# A nanobody against a phasin domain-containing protein

Our target was a phasin domain-containing protein from Hyphomicrobiales.

Target sequence: MEKPQTDDINVQMLKLRTALPIWGVEASDLVELARNAERAAASVDERTLQRMRALIETTTGWHNTLLYWEEQHAAPAMSADIRVLRASLNAMRSEVASAAMMFQK

Starting nanobody, numbered sequentially along the chain: EVQLVESGGGLVKPGGSLRLSCAASGFTISDYIIAWFRQAPGKEREFVSKINIEGSTKYADSVKGRFTISRDNAKNSLYLQMNSLRAEDTAVYYCARWILDPNGYPAIWGQGTLVTVSS

This is the structural model for those sequences.
């Protein structure tokens, strides 16, 4: 796991907080596309699968970064905020991963 | 420097119209997904509309048929035409861009522009 050396934890938390609404929209779009394809007994195209993989990887990377900060006690004043954001990332990743699995079998 | 600057907000009566602008600098807007979000007092930011790189658009159900997103590549700008405005449209409106890749570039937001719909 690689940690950016030029930014402090506060800057990284702000970046995450501002990205989450956008990633939420992307996750919802991908889940909707998957459910529509399932209802039509169709597959999703490769571009849609790549979008799913990219979002899963991005949210997993941030989840692991937040977990590392919690384990190192790197930002104790923000520990409650970090836990909430990590849970949001995990929920989002889980939704998209479940949708992606419908088309891998 | 990468920046997004929103403008065009103001006070308008219900049923009225406003056109919001978002000027982008430091990047070419046609290379990214660009979107409008809004945030009412005490609420989370919510999606309003987006325009994909290839030009296709999507709208939140609450604004569909009333709002129109557009992009002017020559002016490097994004617009939101808002018609038939309602009190529930009152919010700070933000433009944002994002990249969908494994490296997870942070989203870029503007400062926001306030829209108030009131009698």
């Amino acid at each position: 796991m690689e940690k950016p050396q030029t930014d402090d934890i506060n800057v990284q938390m702000l970046k995450l907080r501002t990205a989450l609404p956008i990633w939420g929209v992307e996750a919802s779009d991908l889940v909707e596309l998957a459910r529509n394809a399932e209802r039509a007994a169709a597959s999703v195209d490769e571009r849609t699968l790549q979008r799913m993989r990219a979002l899963i990887e991005t949210t997993t990377g941030w989840h692991n970064t937040l977990l590392y900060w919690e384990e190192q006690h790197a930002a104790p004043a923000m520990s409650a905020d970090i836990r909430v954001l990590r849970a949001s990332l995990n929920a989002m990743r889980s939704e998209v991963a479940s949708a992606a699995m419908m088309f891998q079998k | 420097e990468v920046q997004l600057v929103e403008s065009g907000g103001g006070l308008v009566k219900p049923g009225g119209s406003l056109r919001l602008s978002c000027a982008a600098s430091g990047f070419t807007i046609s290379d990214y997904i660009i979107a409008w979000f809004r945030q009412a007092p005490g609420k989370e930011r919510e999606f309003v509309s987006k325009i994909n790189i290839e030009g296709s658009t999507k709208y939140a159900d609450s604004v569909k048929g009333r709002f129109t997103i557009s992009r002017d590549n020559a002016k490097n700008s994004l617009y939101l035409q808002m018609n038939s405005l309602r009190a529930e449209d009152t919010a700070v409106y933000y433009c944002a861009r994002w990249i969908l890749d494994p490296n997870g570039y942070p989203a870029i937001w503007g400062q926001g522009t306030l829209v108030t719909v009131s009698s």

However plausible they look, these structures and binding effects were all computed, and none was measured.

## CDR3 and its neighbors

Let's begin with proline 106 to leucine, at a binder CDR3 position that had no lasting contact with the target. With this edit applied, binding was expected to persist about unchanged. Leucine found no partner either, which probably explains the indifference. The starting design remained the parent, our best so far.

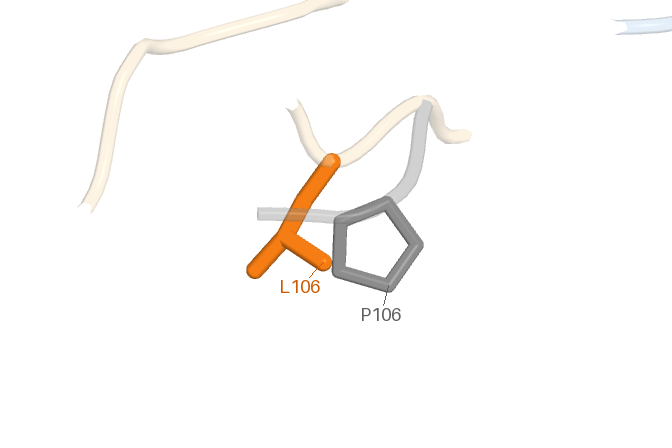
Proline 106 to leucine, with the old binder laid onto the new pose: old side chain gray, new orange, and target residues, blue elsewhere, too distant to draw. These views use one predicted model apiece and draw its polar contacts as dashes; a bond that most other predictions lack is treated as absent in the text.

The next variant combined isoleucine 33 to leucine in CDR1 with tryptophan 98 to alanine and alanine 107 to proline in CDR3. Ile33 had no regular partner, Trp98 rested on target Ile22, and Ala107 grazed target Thr18 and Ile22. The predicted affinity far exceeded the parent's, and all three edits were carried forward.

The binder shifted. Its Leu33 met target Val25 and Asp29, Ala98 met target Ile22 and Glu26, and Pro107 met target Ala19 and Ile22. Binder Asn52 also gained a hydrogen bond to target Asp29. Removing the bulky tryptophan may have allowed a closer fit, but we cannot credit any one edit.

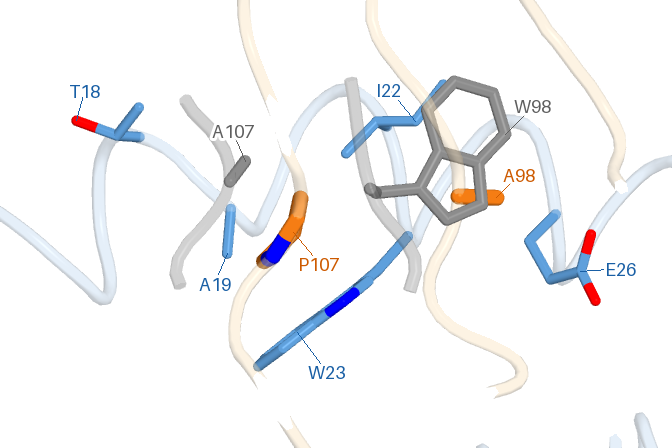
Tryptophan 98 to alanine and alanine 107 to proline, with target Ala19, Ile22 and Glu26.

Then came lysine 50 to arginine in CDR2, with alanine 96 to leucine and glycine 104 to leucine in CDR3. Lys50 touched target Val25 and formed a salt bridge with Asp29, Ala96 lay against target Ile22, and Gly104 brushed target Thr58. Modelled binding dropped, so the parent stayed.

Arginine added a bridge to target Glu32, Leu96 kept its partner, and Leu104 had none. Meanwhile, the binder lost packing against target Arg47 and Arg51, which perhaps outweighed its gains.

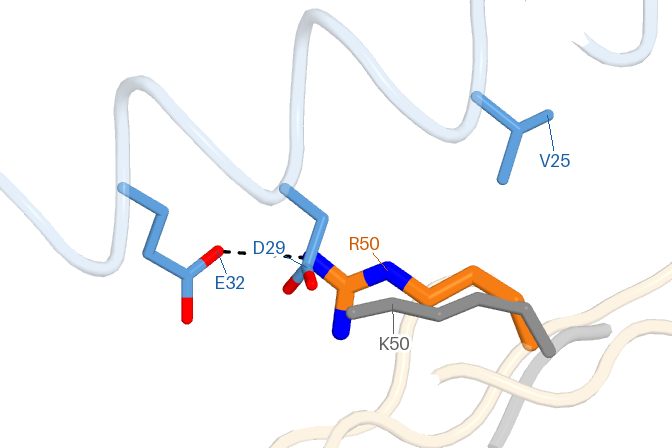
Lysine 50 to arginine, with target Val25, Asp29 and Glu32.

Now consider leucine 33 to valine, alanine 96 to valine and leucine 100 to tryptophan. Leu33 had touched target Val25 and Asp29, Ala96 target Ile22, and Leu100 target Arg51. I'd call this set a heavy loser for predicted binding. No reliable complex emerged. Added bulk in CDR3 may have crowded the interface, though the edits weren't separated.

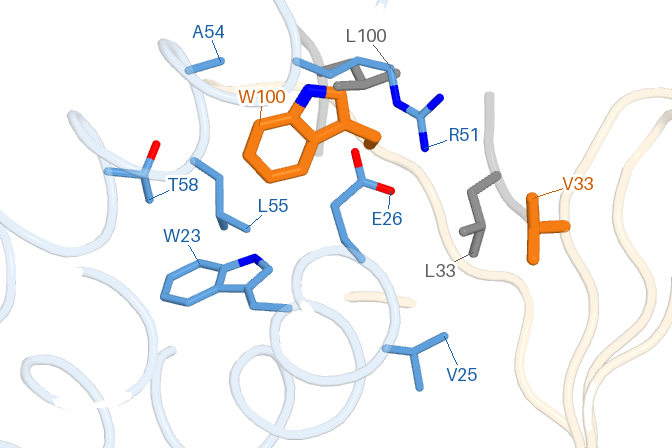
Leucine 100 to tryptophan and leucine 33 to valine, with target Trp23, Val25 and Arg51.

What about leucine 100 to valine alone, shortening the side chain that leaned on target Arg51? The computed effect was roughly neutral, and leucine stayed. Valine touched target Trp23, Ala54, Leu55 and Thr58 instead, while binder Ala98 lost target Glu26. Apparently one set of contacts was worth about as much as the other.

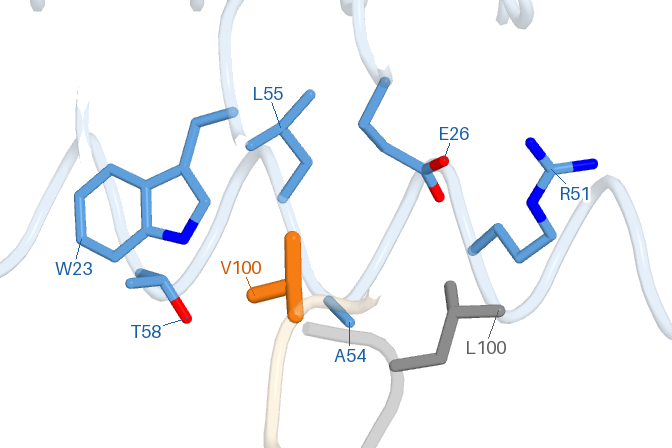
Leucine 100 to valine, with target Trp23, Arg51, Ala54, Leu55 and Thr58.

Arginine 97 to glycine removed a CDR3 side chain at a position that only skimmed target Ile22. On this prediction, the edit would make binding weaker. The faint contact survived, but the pose moved, and binder Leu33 traded target Val25 and Asp29 for Glu26. Arginine may have been supporting the loop's shape.

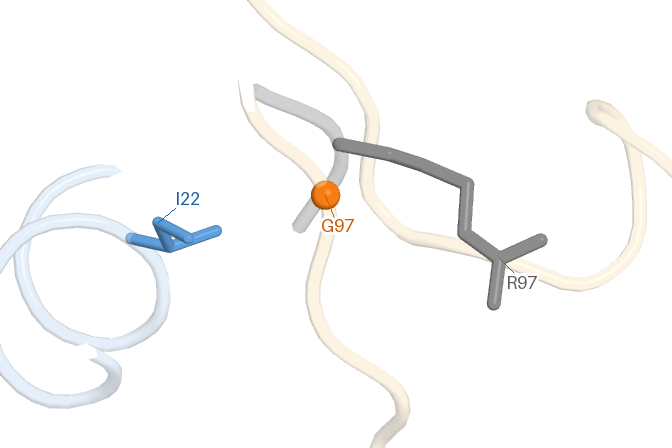
Arginine 97 to glycine, with target Ile22.

## Around target Ile22 and Trp23

In CDR1, alanine 35 to arginine replaced another residue in glancing contact with target Ile22. With this edit applied, binding was expected to weaken greatly. The binder could not be placed with confidence, plausibly because a long, charged side chain had no room beside that hydrophobic surface.

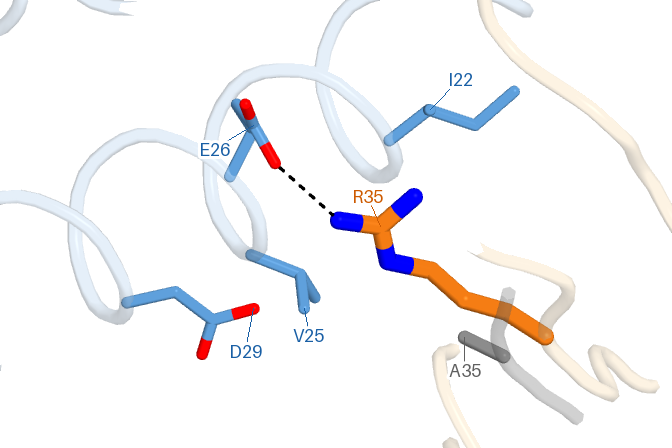
Alanine 35 to arginine, with target Ile22, Val25, Glu26 and Asp29.

Back in CDR3, isoleucine 99 to glycine removed a side chain that lay against target Trp23. The predicted affinity exceeded the parent's, making this variant the new parent. Glycine made no lasting contact, and binder Leu100 lost target Arg51, so the contacts don't explain the gain. Perhaps the loop could settle with less strain.

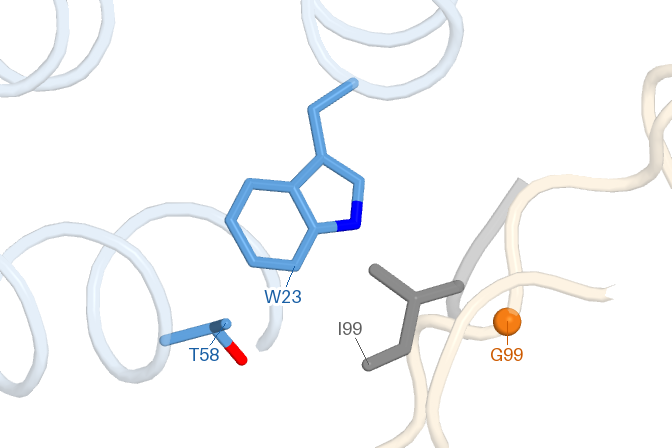
Isoleucine 99 to glycine, with target Trp23 and Thr58.

## The CDR2 and CDR3 surfaces

Glutamate 54 to aspartate shortened a CDR2 residue lying near another negative charge, target Asp45. Modelled binding dropped sharply, and no dependable pose remained. The charge was unchanged, so reach or backbone preference may have mattered, but the contacts offer no clear reason.

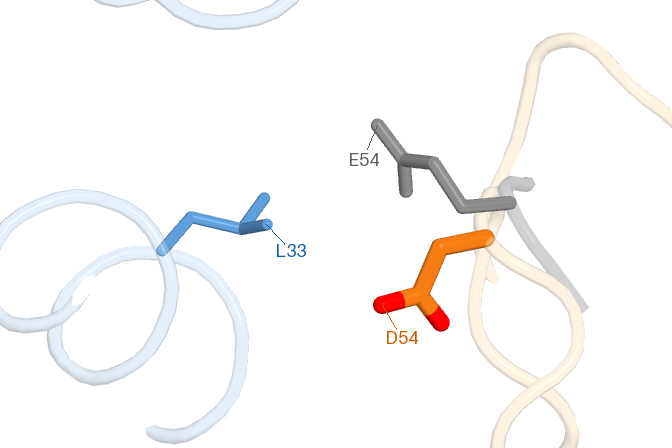
Glutamate 54 to aspartate, with the target's Leu33.

Proline 107 to methionine replaced a ring nestled against target Ala19, Ile22 and Trp23. I'd call this one a loser for predicted binding. Methionine kept only Ala19, although binder Tyr105 gained contacts with target Glu26 and Arg51. A compact, rigid ring probably suited this spot better than a flexible chain.

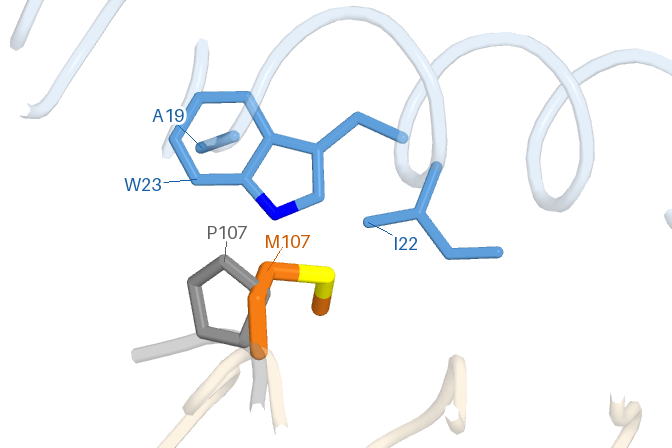
Proline 107 to methionine, with target Ala19, Ile22 and Trp23.

Next was alanine 98 to aspartate, where the methyl group had touched target Glu26. The computed effect was unfavorable for binding. Two negative charges now sat close together, making repulsion the likely cause.

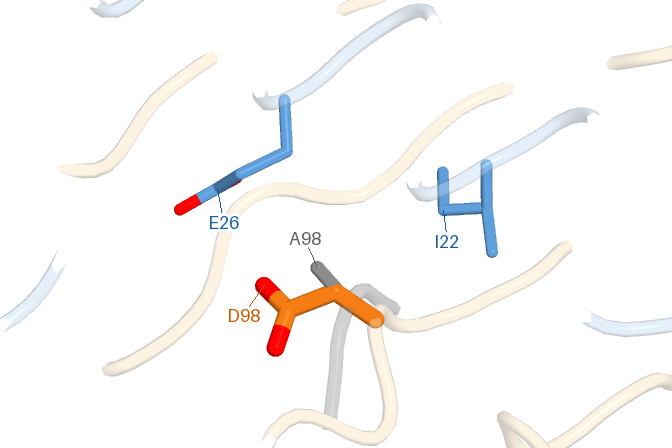
Alanine 98 to aspartate, with target Ile22 and Glu26.

## Around target Val25 and Asp29

Take lysine 50 to tyrosine, asparagine 52 to lysine and alanine 96 to aspartate together. Lys50 and Asn52 held target Asp29 through a salt bridge and a hydrogen bond, while Ala96 touched target Ile22. On this prediction, the trio would make binding far weaker. There was no trustworthy pose to inspect. Replacing both polar partners could have been responsible, as could putting a charge against a hydrophobic residue.

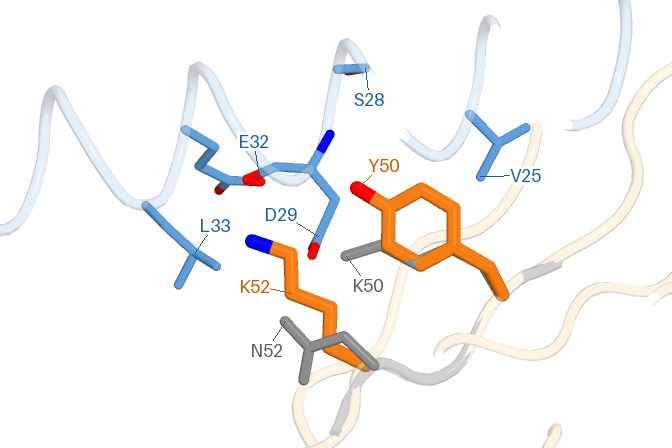
Lysine 50 to tyrosine and asparagine 52 to lysine, laid onto the earlier pose, with target Val25, Asp29 and Glu32.

Asparagine 52 to tyrosine changed only that hydrogen-bonding partner of target Asp29. With this edit applied, binding was expected to weaken severely. Again no convincing complex formed, suggesting that a large ring could not stand in for the small amide.

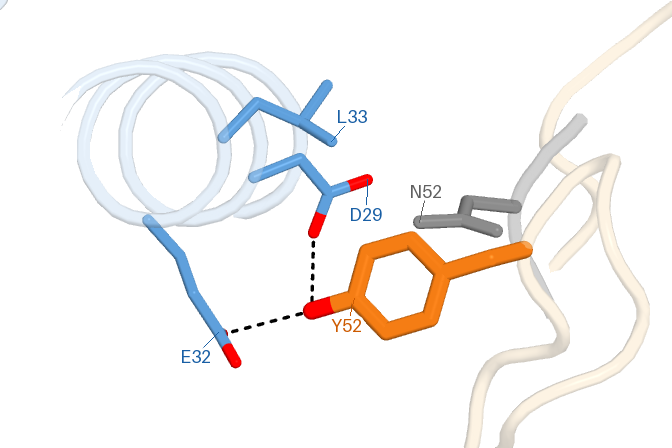
Asparagine 52 to tyrosine, with target Asp29, Glu32 and Leu33.

Another variant joined leucine 33 to methionine, alanine 98 to arginine and aspartate 101 to arginine. Leu33 had rested on target Val25 and Asp29, Ala98 on target Glu26, and Asp101 on nothing consistently. The predicted affinity roughly equalled that of the parent, which was kept.

In a shifted pose, Arg98 formed a salt bridge with target Glu26 but approached the positive target Arg51. Met33 only grazed target Val25, Arg101 had no partner, and binder Asn52 let go of target Asp29. Gains and losses seemingly cancelled.

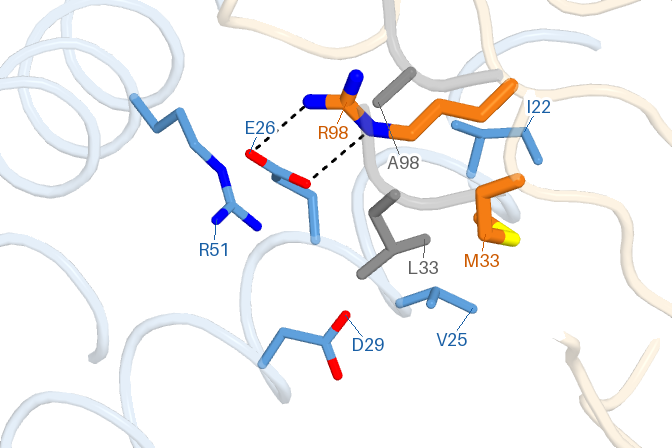
Alanine 98 to arginine and leucine 33 to methionine, with target Val25, Glu26, Asp29 and Arg51.

Leucine 33 to glutamine put a polar group where the binder had been touching target Val25 and Asp29. Modelled binding rose, and this variant became the parent. Glutamine kept both contacts and added hydrogen bonds to target Glu26 and the backbone of Val25. Its amide probably suited this partly polar surface, offering bonds that leucine's side chain cannot make.

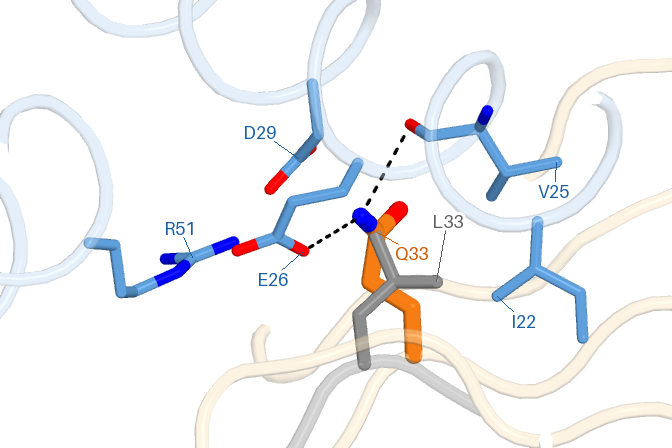
Leucine 33 to glutamine, with target Val25, Glu26 and Asp29.

Now take alanine 35 to isoleucine, lysine 50 to asparagine and tyrosine 105 to leucine. Ala35 and Lys50 touched target Val25, and Lys50 bridged to target Asp29. Tyr105 lay among target Trp23, Glu26, Ala54 and Leu55, hydrogen-bonding to Trp23, Glu26 and the Arg51 backbone. I'd call this combination a big loser for predicted binding.

Ile35 reached target Ile22 and Val25, but Asn50 lacked the salt bridge and Leu105 had no lasting contact. Binder Gln33 also lost its hold on target Val25. Any of these losses could have contributed.

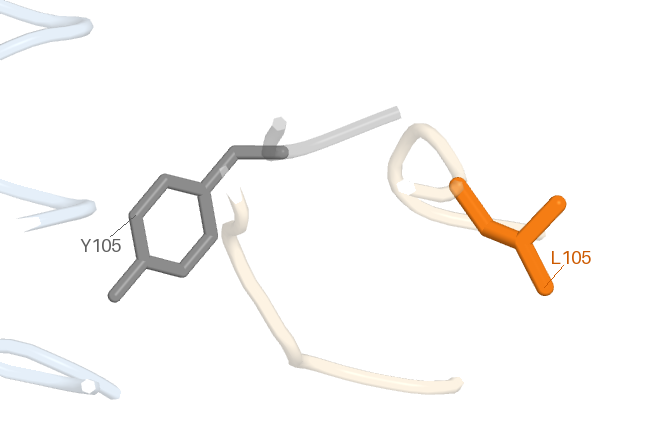
Tyrosine 105 to leucine, with the old binder laid onto the new pose and no target residue near enough to draw.

## The whole interface

The best design carried isoleucine 33 to glutamine, tryptophan 98 to alanine, isoleucine 99 to glycine and alanine 107 to proline. It was predicted to bind far better than the start.

Final sequence: EVQLVESGGGLVKPGGSLRLSCAASGFTISDYQIAWFRQAPGKEREFVSKINIEGSTKYADSVKGRFTISRDNAKNSLYLQMNSLRAEDTAVYYCARAGLDPNGYPPIWGQGTLVTVSS

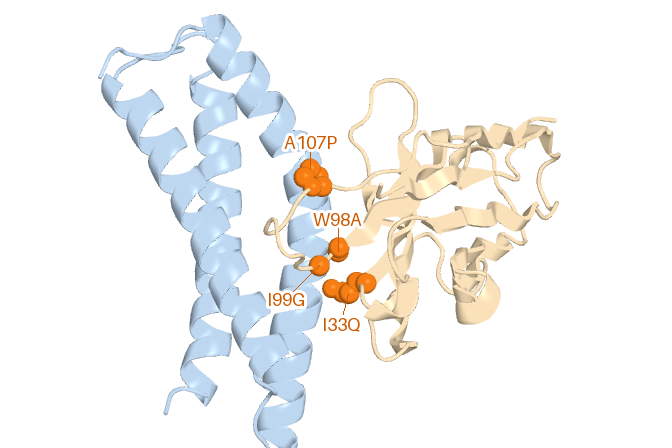
The final complex, with the target pale blue, the binder pale orange, and side chains that differ from the start as orange spheres.

So what did this target want? The predictions favored hydrophobic cover for target Ala19, Pro21, Ile22 and Val25. The binder supplied it through framework Phe37, Phe47 and Trp109, a rigid Pro107, and small alanines at 35, 96 and 98.

For the acidic target residues Glu26, Asp29 and Glu32, they favored hydrogen-bond donors and positive charges, namely binder Gln33, Asn52, Lys50 and Lys58. In CDR3, Tyr105 combined aromatic packing with hydrogen bonds, leucine and valine served about equally at 100, and glycine helped at 99 but hurt at 97.

The predictions argued against arginine at binder position 35, tyrosine at 52, methionine at 107, and aspartate at 54 or 98. Larger residues at 96 and replacements for Lys50 also deserve caution, though those appeared only alongside other edits.